Mutating a minibinder against a 4VR domain protein

The target was a 4-vinyl reductase (4VR) domain-containing protein from Chloroflexota, or possibly one domain of it: MTQVQFPLPVLRKFVETLSTELGHDTATAVIKKTGLPKEWMHDDNFANLNNEQSALAYARLQSALRAYYGRGARGILLRIGTKLWSHLLEDASFGIKAQAAVIRGLPKSLRRKQALDLLGKILSANKNDITTHTLDLDLLLVDSTSPTTLKQTDDTPICFVTFGLIRECLFWAVGEEHDIEERACKAMGARQCEFKITIGG

The starting design was a minibinder of 85 residues: GLKADLKPLFDKFMVAFKAAPDDEKLMVLVNFINDFFDLVDEHGPTEDAEAMFEDLHKVMKRIAKDGPGPSDTAILEEIGEKYLN

Predicted complex (target, then binder):
């Protein structure tokens, strides 16, 4: 039986970004609202978690943020996702940084898919958890295990951090804004989370 | 080590590069470079790995600008010989 997994280093960077964007006191309150064990925290961040625990923490943090901010949660989560991209790249491994450099050397028409593939690699605990596909003239990013939605149910899409990451990753790659829609969300009962990126023709 | 894992990956890449249509060769090379860096992250960077990347990256940038040329296969084979044998 496969459990949902998420990389601990990405979770840790998410908490750092959350703390920077909201301030220490608010971040502490949000972390407490998760109901996660106190022993998962060391020096105000998660430590020594396996990838299954990291996925649970990632889902619970976003749920706690949605409860804390109510109707304002979407904007806050989008902003955190936007900031998270640059933080992930800054602290990335040698290989990830080198792949980012390769992407920036490609013709712009090839950069978008390669950038989303790199984002998927950074966010994935396992190969192919996140994949990007050509859909006519557009792109489709598929998050098959969707750590954000772990044990979550909602009547609207909720993957606002991933949305912000996609938006900023694409802006980093080509310097352009894109229309993005989470057209399917596991929290709504879909098989997987799907993000359609409109490129157009 | 890194060479041992990289050699079979490079050999498969060369087969794929030779077989690919010209308009697909750039992405075959980019996909190899991505796999190359996954192995480098797994084993740790070395001076030889960084040098091999510099040589591969030059080929990639020229193909991205001008398209594949008749000498690219030989240049890539020389890179493999220099760093993997």
């Amino acid at each position: 039986m496969t459990q949902v997994q998420f990389p601990l280093p990405v979770l840790r960077k998410f908490v750092e970004t959350l703390s920077t964007e909201l301030g220490h006191d608010t971040a502490t309150a949000v972390i407490k609202k998760t109901g996660l064990p106190k022993e998962w925290m060391h020096d105000d961040n998660f430590a020594n978690l396996n990838n299954e625990q990291s996925a649970l923490a990632y889902a619970r943090l976003q749920s706690a943020l949605r409860a804390y901010y109510g109707r304002g949660a979407r904007g806050i989560l989008l902003r955190i996702g936007t900031k998270l991209w640059s933080h992930l790249l800054e602290d990335a491994s040698f290989g990830i940084k080198a792949q980012a450099a390769v992407i920036r050397g490609l013709p712009k028409s090839l950069r978008r898919k390669q950038a989303l593939d790199l984002l998927g690699k950074i966010l994935s605990a396992n190969k192919n958890d996140i994949t990007t596909h050509t859909l006519d003239l557009d792109l489709l990013l598929v998050d098959s295990t969707s750590p954000t939605t772990l044990k979550q149910t909602d009547d609207t899409p909720i993957c606002f951090v991933t949305f912000g990451l996609i938006r900023e990753c694409l802006f980093w790659a080509v310097g352009e804004e894109h229309d993005i829609e989470e057209r399917a969300c596991k929290a709504m009962g879909a098989r997987q989370c799907e993000f359609k990126i409109t490129i157009g023709g | 080590g890194l060479k041992a894992d990289l050699k079979p990956l490079f050999d498969k890449f060369m087969v794929a590069f030779k077989a690919a249509p010209d308009d697909e060769k750039l992405m075959v090379l980019v996909n190899f470079i991505n796999d190359f860096f996954d192995l480098v992250d797994e084993h740790g960077p070395t001076e030889d790995a960084e040098a091999m990347f510099e040589d591969l990256h030059k080929v990639m940038k020229r193909i991205a600008k001008d398209g594949p040329g008749p000498s690219d296969t030989a240049i890539l084979e020389e890179i493999g010989e220099k760093y993997l044998n």

The site ran from Ser93 to Lys121 of the target and was mostly helical. It offered hydrophobic side chains (Phe94, Val102, Leu106, Leu110), small residues that allow close approach (Gly95, Ala98, Gly105) and polar groups (Ser93, Gln99, Gln114, Lys121). The binder met it mainly with helices 2 and 3. Below, residues numbered 93 or higher belong to the target, and all others to the binder.

The structures and the effects of all mutations were predicted computationally, not measured. Each step was made from, and compared with, the best design so far, called the reference.

Step 1 made the mutation V30L and was predicted to impair binding. Val30, on helix 2, had only grazed target Val102, Leu106 and Gln114. Leucine rested against the latter two, but binder Met27 lost its contact with Gln114, suggesting that the longer side chain competed with a neighbour.

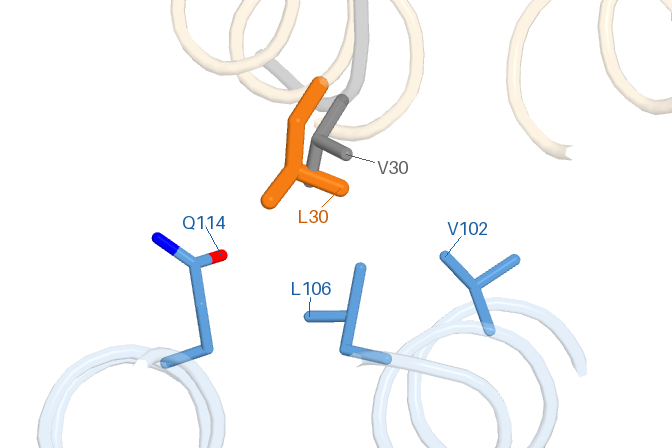
V30L beside target Val102, Leu106 and Gln114, with the old side chain gray, the new one orange and target residues blue. Only one of the repeated predictions is pictured each time, with dashes for its possible hydrogen bonds; a bond that most other predictions lack is treated as absent in the text.

Step 2 combined N34L and H57I, and predicted affinity was lower. On helix 2, Asn34 gave up a hydrogen bond to target Gln114 for leucine packing against Gln99 and Val102. Position 57, on helix 3, scarcely reached Val102 with either side chain. The lost hydrogen bond was a plausible cause, although the mutations were not separated.

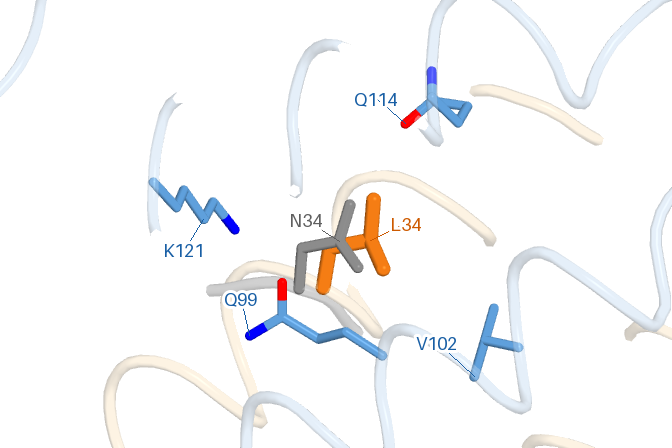
N34L with target Gln99, Val102, Gln114 and Lys121.

Step 3, V30L with F37W, was expected to reduce affinity greatly. Leu30 behaved as before, while tryptophan at position 37 of helix 2 covered the same target residues as phenylalanine: Phe94, Gly95, Ala98 and Gln99. Because the penalty exceeded that of V30L alone, the larger ring probably fitted this surface less well.

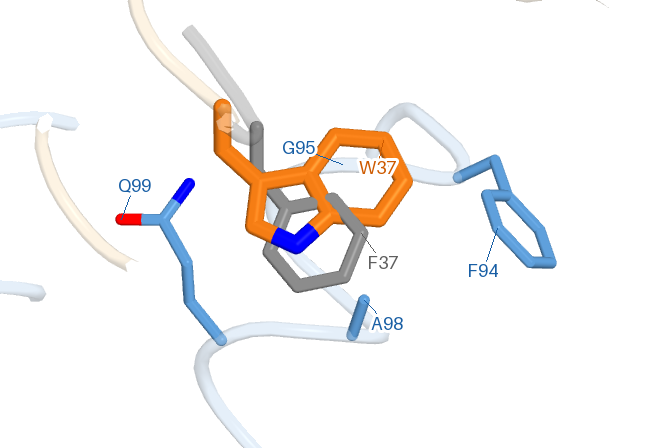
F37W against target Phe94, Gly95, Ala98 and Gln99.

In step 4, V40A and D41S left predicted affinity about the same, and the reference was retained. These helix 2 mutations removed the packing of Val40 against target Phe94 and the hydrogen bonds from Asp41 to Ser93 and the Gly95 backbone. Binder Pro45 also left Phe94, while Leu26 reached Leu106. The contacts did not explain why so many losses cost so little.

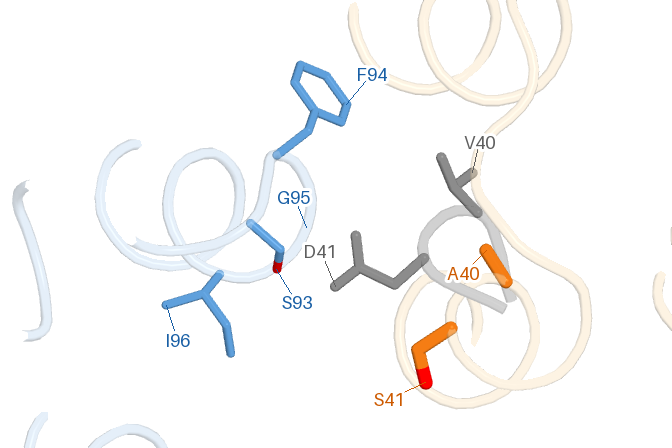
V40A and D41S near target Ser93, Phe94, Gly95 and Ile96.

Step 5 introduced F37Y, and predicted affinity was much lower. Tyrosine kept the contacts with target Gly95, Ala98 and Gln99 but lost Phe94. It differs from phenylalanine only by a hydroxyl group, which may have lacked room or a hydrogen-bonding partner here.

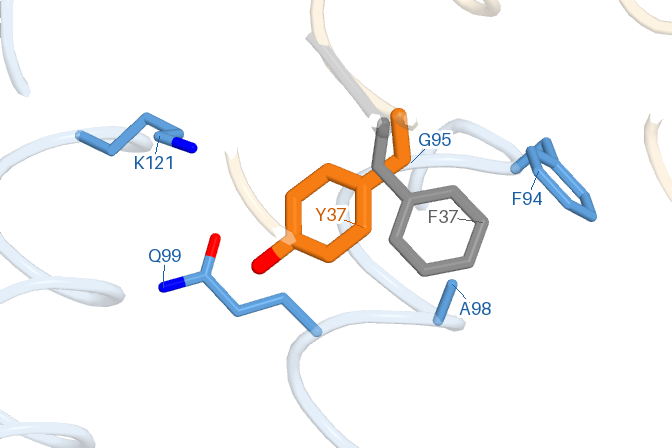
F37Y among target Phe94, Gly95, Ala98, Gln99 and Lys121.

Step 6 paired F37D with M60S and was predicted to impair binding severely. The binder could no longer be placed reliably, so its new contacts were unknown. The likely cause was the loss of two large hydrophobic side chains: the Phe37 ring, and Met60 of helix 3, which had lain against target Val102, Gly105 and Leu106.

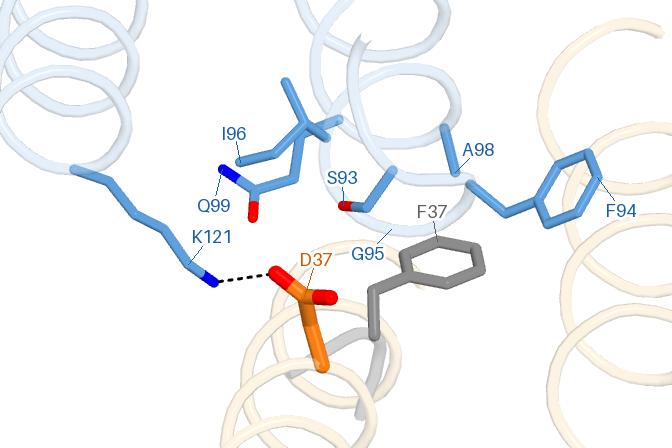
F37D and the target region around Phe94, Gly95, Ala98 and Gln99.

The mutation in step 7, F53I, was expected to reduce affinity. Phe53, on helix 3, had touched target Val102, whereas isoleucine made no lasting contact. Binder Pro45 and Glu50 also lost Phe94, so the ring may have supported packing beyond its own.

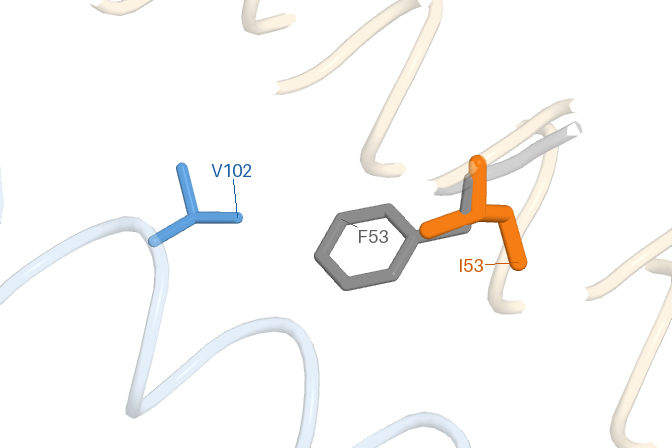
F53I beside target Val102.

Step 8 tested M60Q, which lowered predicted affinity. Glutamine still met target Val102 and formed a hydrogen bond to the Gly105 backbone, but lacked methionine's contact with Leu106. Burying an amide costs it interactions with water, and one hydrogen bond may not have repaid that cost.

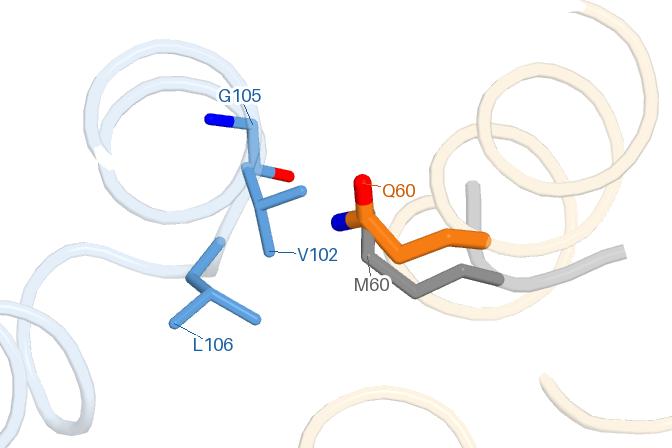
M60Q with target Val102, Gly105 and Leu106.

Step 9 introduced D41K, and predicted affinity was much higher, making this variant the reference. Lysine gave up the hydrogen bonds to target Ser93 and Gly95 and only brushed Lys121, a like charge. Binder Val40 and Pro45 lost Phe94, while Leu26 gained Leu106. Much the same changes had accompanied the neutral result of step 4, so the contacts did not account for the gain.

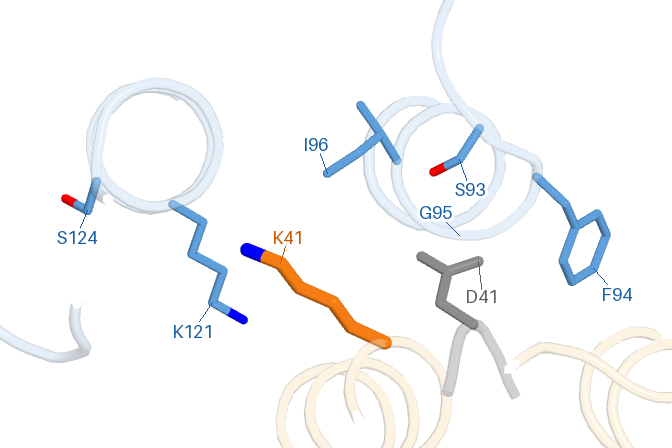
D41K near target Ser93, Phe94, Gly95 and Lys121.

Step 10 added L26H and F37Y and was expected to reduce affinity sharply. No dependable bound arrangement emerged. Leu26, on helix 2, had rested on target Leu106, a partner probably less suited to polar histidine. However, F37Y had already been very costly alone, so the share due to L26H was unknown.

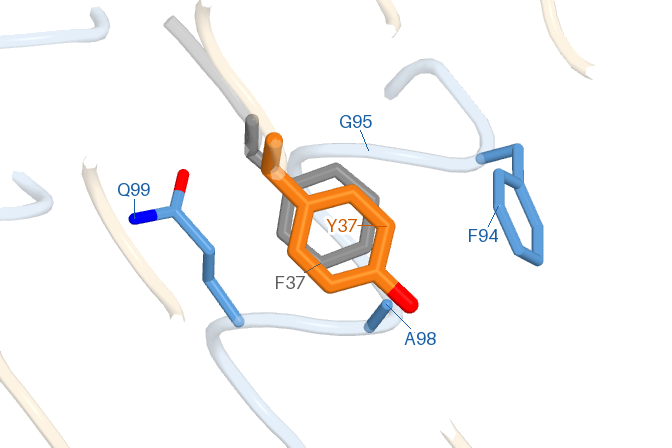
F37Y with target Phe94, Gly95, Ala98 and Gln99.

In step 11, D38E and K41R were predicted to impair binding. Both preserved charge. Glu38 kept the salt bridge from helix 2 to target Lys121, and Arg41 stayed at the fringe of that same residue. Binder Asn34 even gained a hydrogen bond to Gln99, leaving no evident explanation in the contacts.

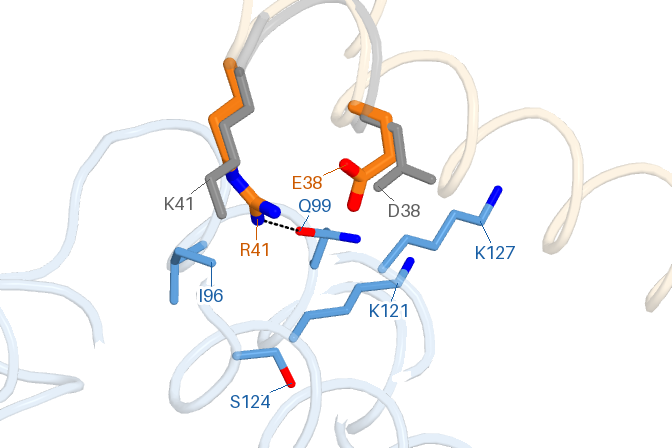
D38E and K41R near target Ile96, Gln99, Lys121, Ser124 and Lys127.

Step 12 combined I33L with K41D and was predicted to improve binding, so it became the reference. The restored Asp41 recovered its hydrogen bonds to target Ser93 and Gly95. Leu33, on helix 2, lay against Val102 as isoleucine had. Nearby, binder Phe37 exchanged Phe94 for Val102, Asn34 packed against Gln99, and Val40 regained Phe94.

This design differed from the start only by I33L, so that mutation accounted for the gain over the start. Leucine branches one carbon farther from the backbone than isoleucine and favors helices more, which may have helped its neighbours settle around Val102. Leu33 was not tested with Lys41.

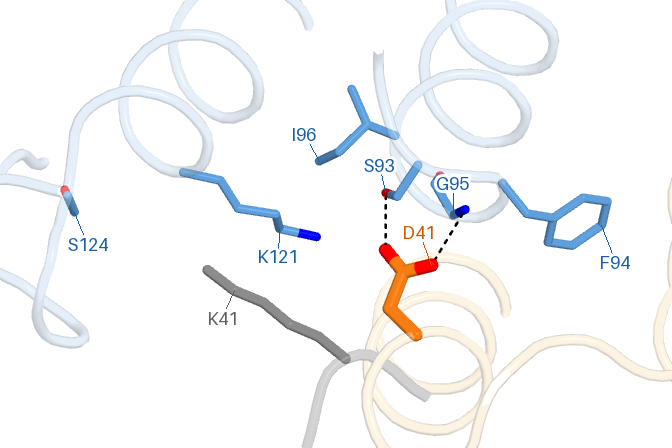
K41D near target Ser93, Phe94, Gly95 and Lys121.

Step 13 made M27T and V30F, and predicted affinity was far lower. Threonine lost the contacts that Met27 had made from helix 2 to target Leu110 and Gln114. Phe30 reached Ile103, Leu106 and Gln114 in addition to Val102, but binder Asn34 lost its hydrogen bond to Gln114. As in step 1, bulk at position 30 may have disturbed the neighbours, though the loss of methionine could also have been responsible.

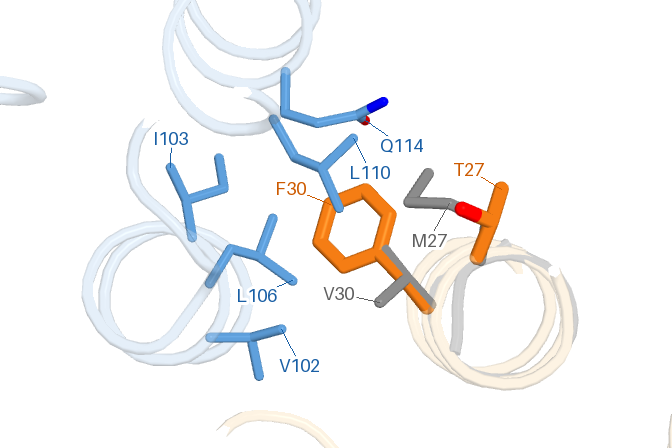
M27T and V30F with target Val102, Ile103, Leu106, Leu110 and Gln114.

Step 14, D41S, was expected to reduce affinity. Serine, shorter and uncharged, kept neither hydrogen bond to target Ser93 and Gly95, and binder Asn34 drew away from Gln99. The same mutation had been tolerated alongside V40A and Ile33 in step 4, so its effect appeared to depend on the surrounding sequence.

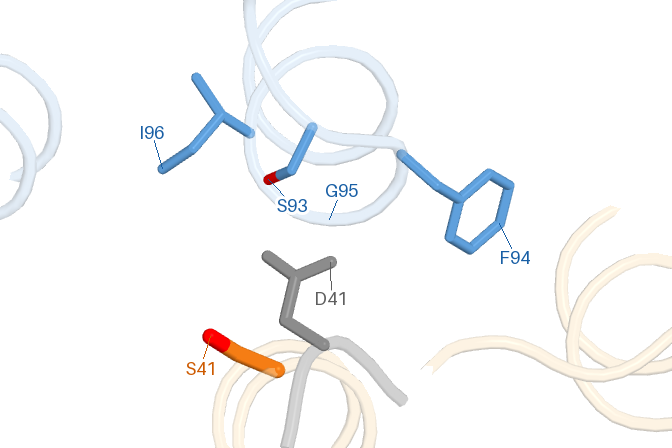
D41S beside target Ser93, Phe94, Gly95 and Ile96.

In step 15, D41L and A64S were predicted to impair binding greatly. Leu41 replaced the aspartate's hydrogen bonds with packing against target Ile96 and Lys121. On helix 3, Ser64 hydrogen-bonded to the backbone of Gly105, a residue that alanine had only skimmed. Meanwhile, binder Phe37 lost Gly95 and Asn34 lost Gln99. The losses apparently outweighed the gains, but neither mutation could be blamed alone.

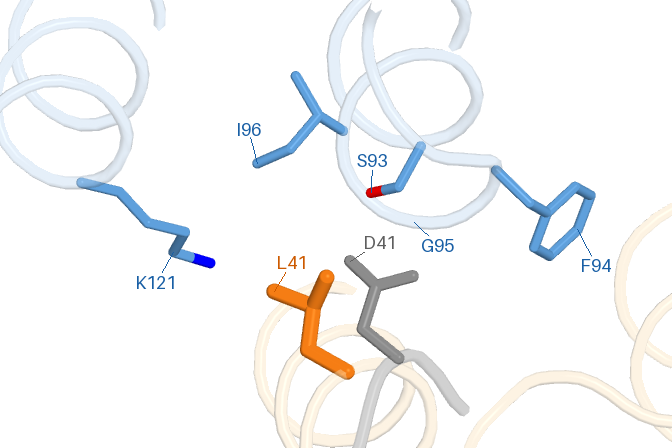
D41L among target Ser93, Gly95, Ile96 and Lys121.

Step 16 paired D38M with D41V, and predicted affinity was much lower. Met38 lay along target Lys121 but could not form a salt bridge, and Val41 touched Gly95 without hydrogen bonding. Hydrophobic contact seemed a poor substitute at this polar part of the site.

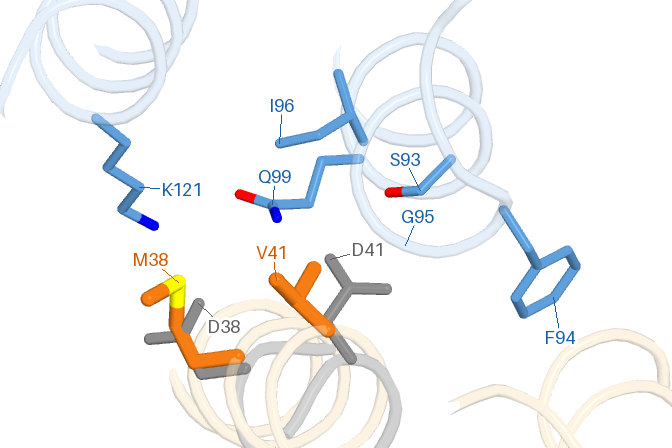
D38M and D41V with target Ser93, Gly95, Gln99 and Lys121.

The mutations of step 17, L26E and F37D, were expected to reduce affinity severely, and the binder's position became uncertain. In the reference, Leu26 had covered target Leu106 and Pro107, while Phe37 had covered Gly95, Ala98, Gln99 and Val102. Burying carboxylates against these largely nonpolar patches was probably too costly.

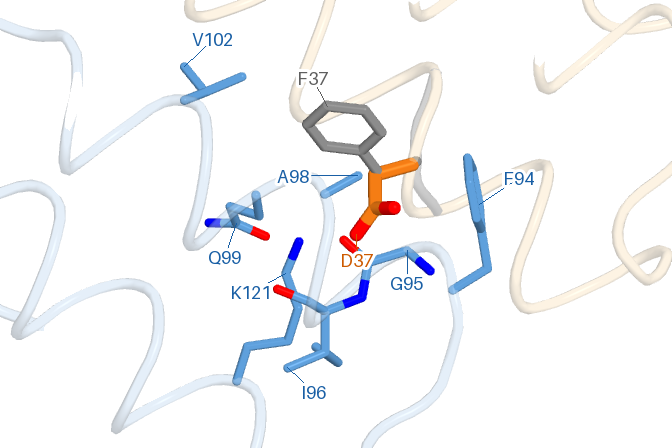
F37D, with the variant overlaid on the earlier design's pose, near target Gly95, Ala98, Gln99 and Val102.

Step 18 tested E50W with F53V and was predicted to impair binding strongly. On helix 3, Glu50 had touched target Phe94, and Phe53 had touched Phe94, Ala98 and Val102. Neither replacement held a contact. Binder Met27 also lost Leu110, Leu33 lost Val102, and Asn34 lost its hydrogen bond to Gln114. This agreed with the supporting role proposed for Phe53 in step 7, although Trp50 may have contributed.

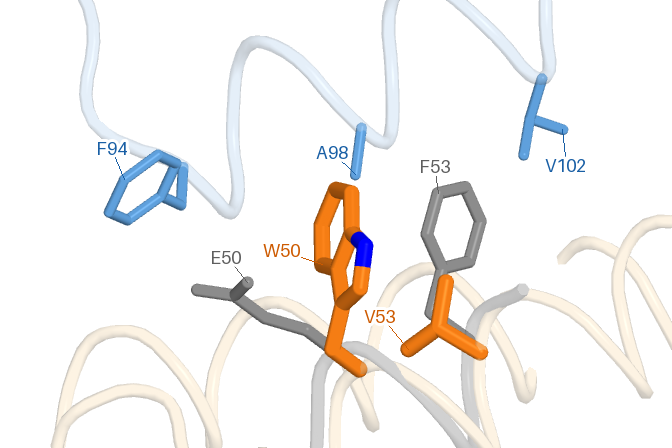
E50W and F53V beside target Phe94, Ala98 and Val102.

The best design was that of step 12. It carried only I33L, had a confidently modelled interface, and had much higher predicted affinity than the start: GLKADLKPLFDKFMVAFKAAPDDEKLMVLVNFLNDFFDLVDEHGPTEDAEAMFEDLHKVMKRIAKDGPGPSDTAILEEIGEKYLN

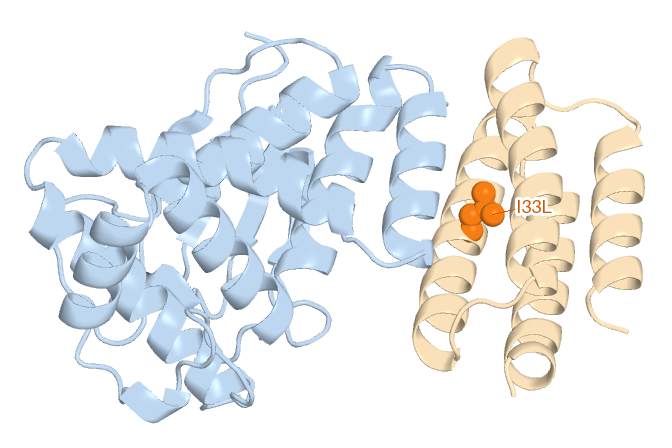
The whole final complex, with the target pale blue, the binder pale orange and the side chain changed by I33L as orange spheres.

For this target, the predictions favored a hydrophobic core around Val102 and the neighbouring Ala98, built from binder Val30, Leu33, Phe37, Phe53 and Met60. Phenylalanine was preferred at 37 and 53, leucine over isoleucine at 33, a compact side chain at 30, and methionine over glutamine at 60. Binder Leu26 and Met27 extended this surface to target Leu106, Pro107 and Leu110.

Around the core, the predictions favored polar partners: Asn34 for target Gln114, Asp38 for Lys121, and Asp41 for Ser93 and the Gly95 backbone, although lysine at 41 did much better than aspartate in the Ile33 background. They argued against replacing Phe37, even with another aromatic residue, and against enlarging position 30 or shrinking position 53. Variants with polar residues in the core, or hydrophobic ones at 34, 38 or 41, also had lower predicted affinity, even when they made new contacts.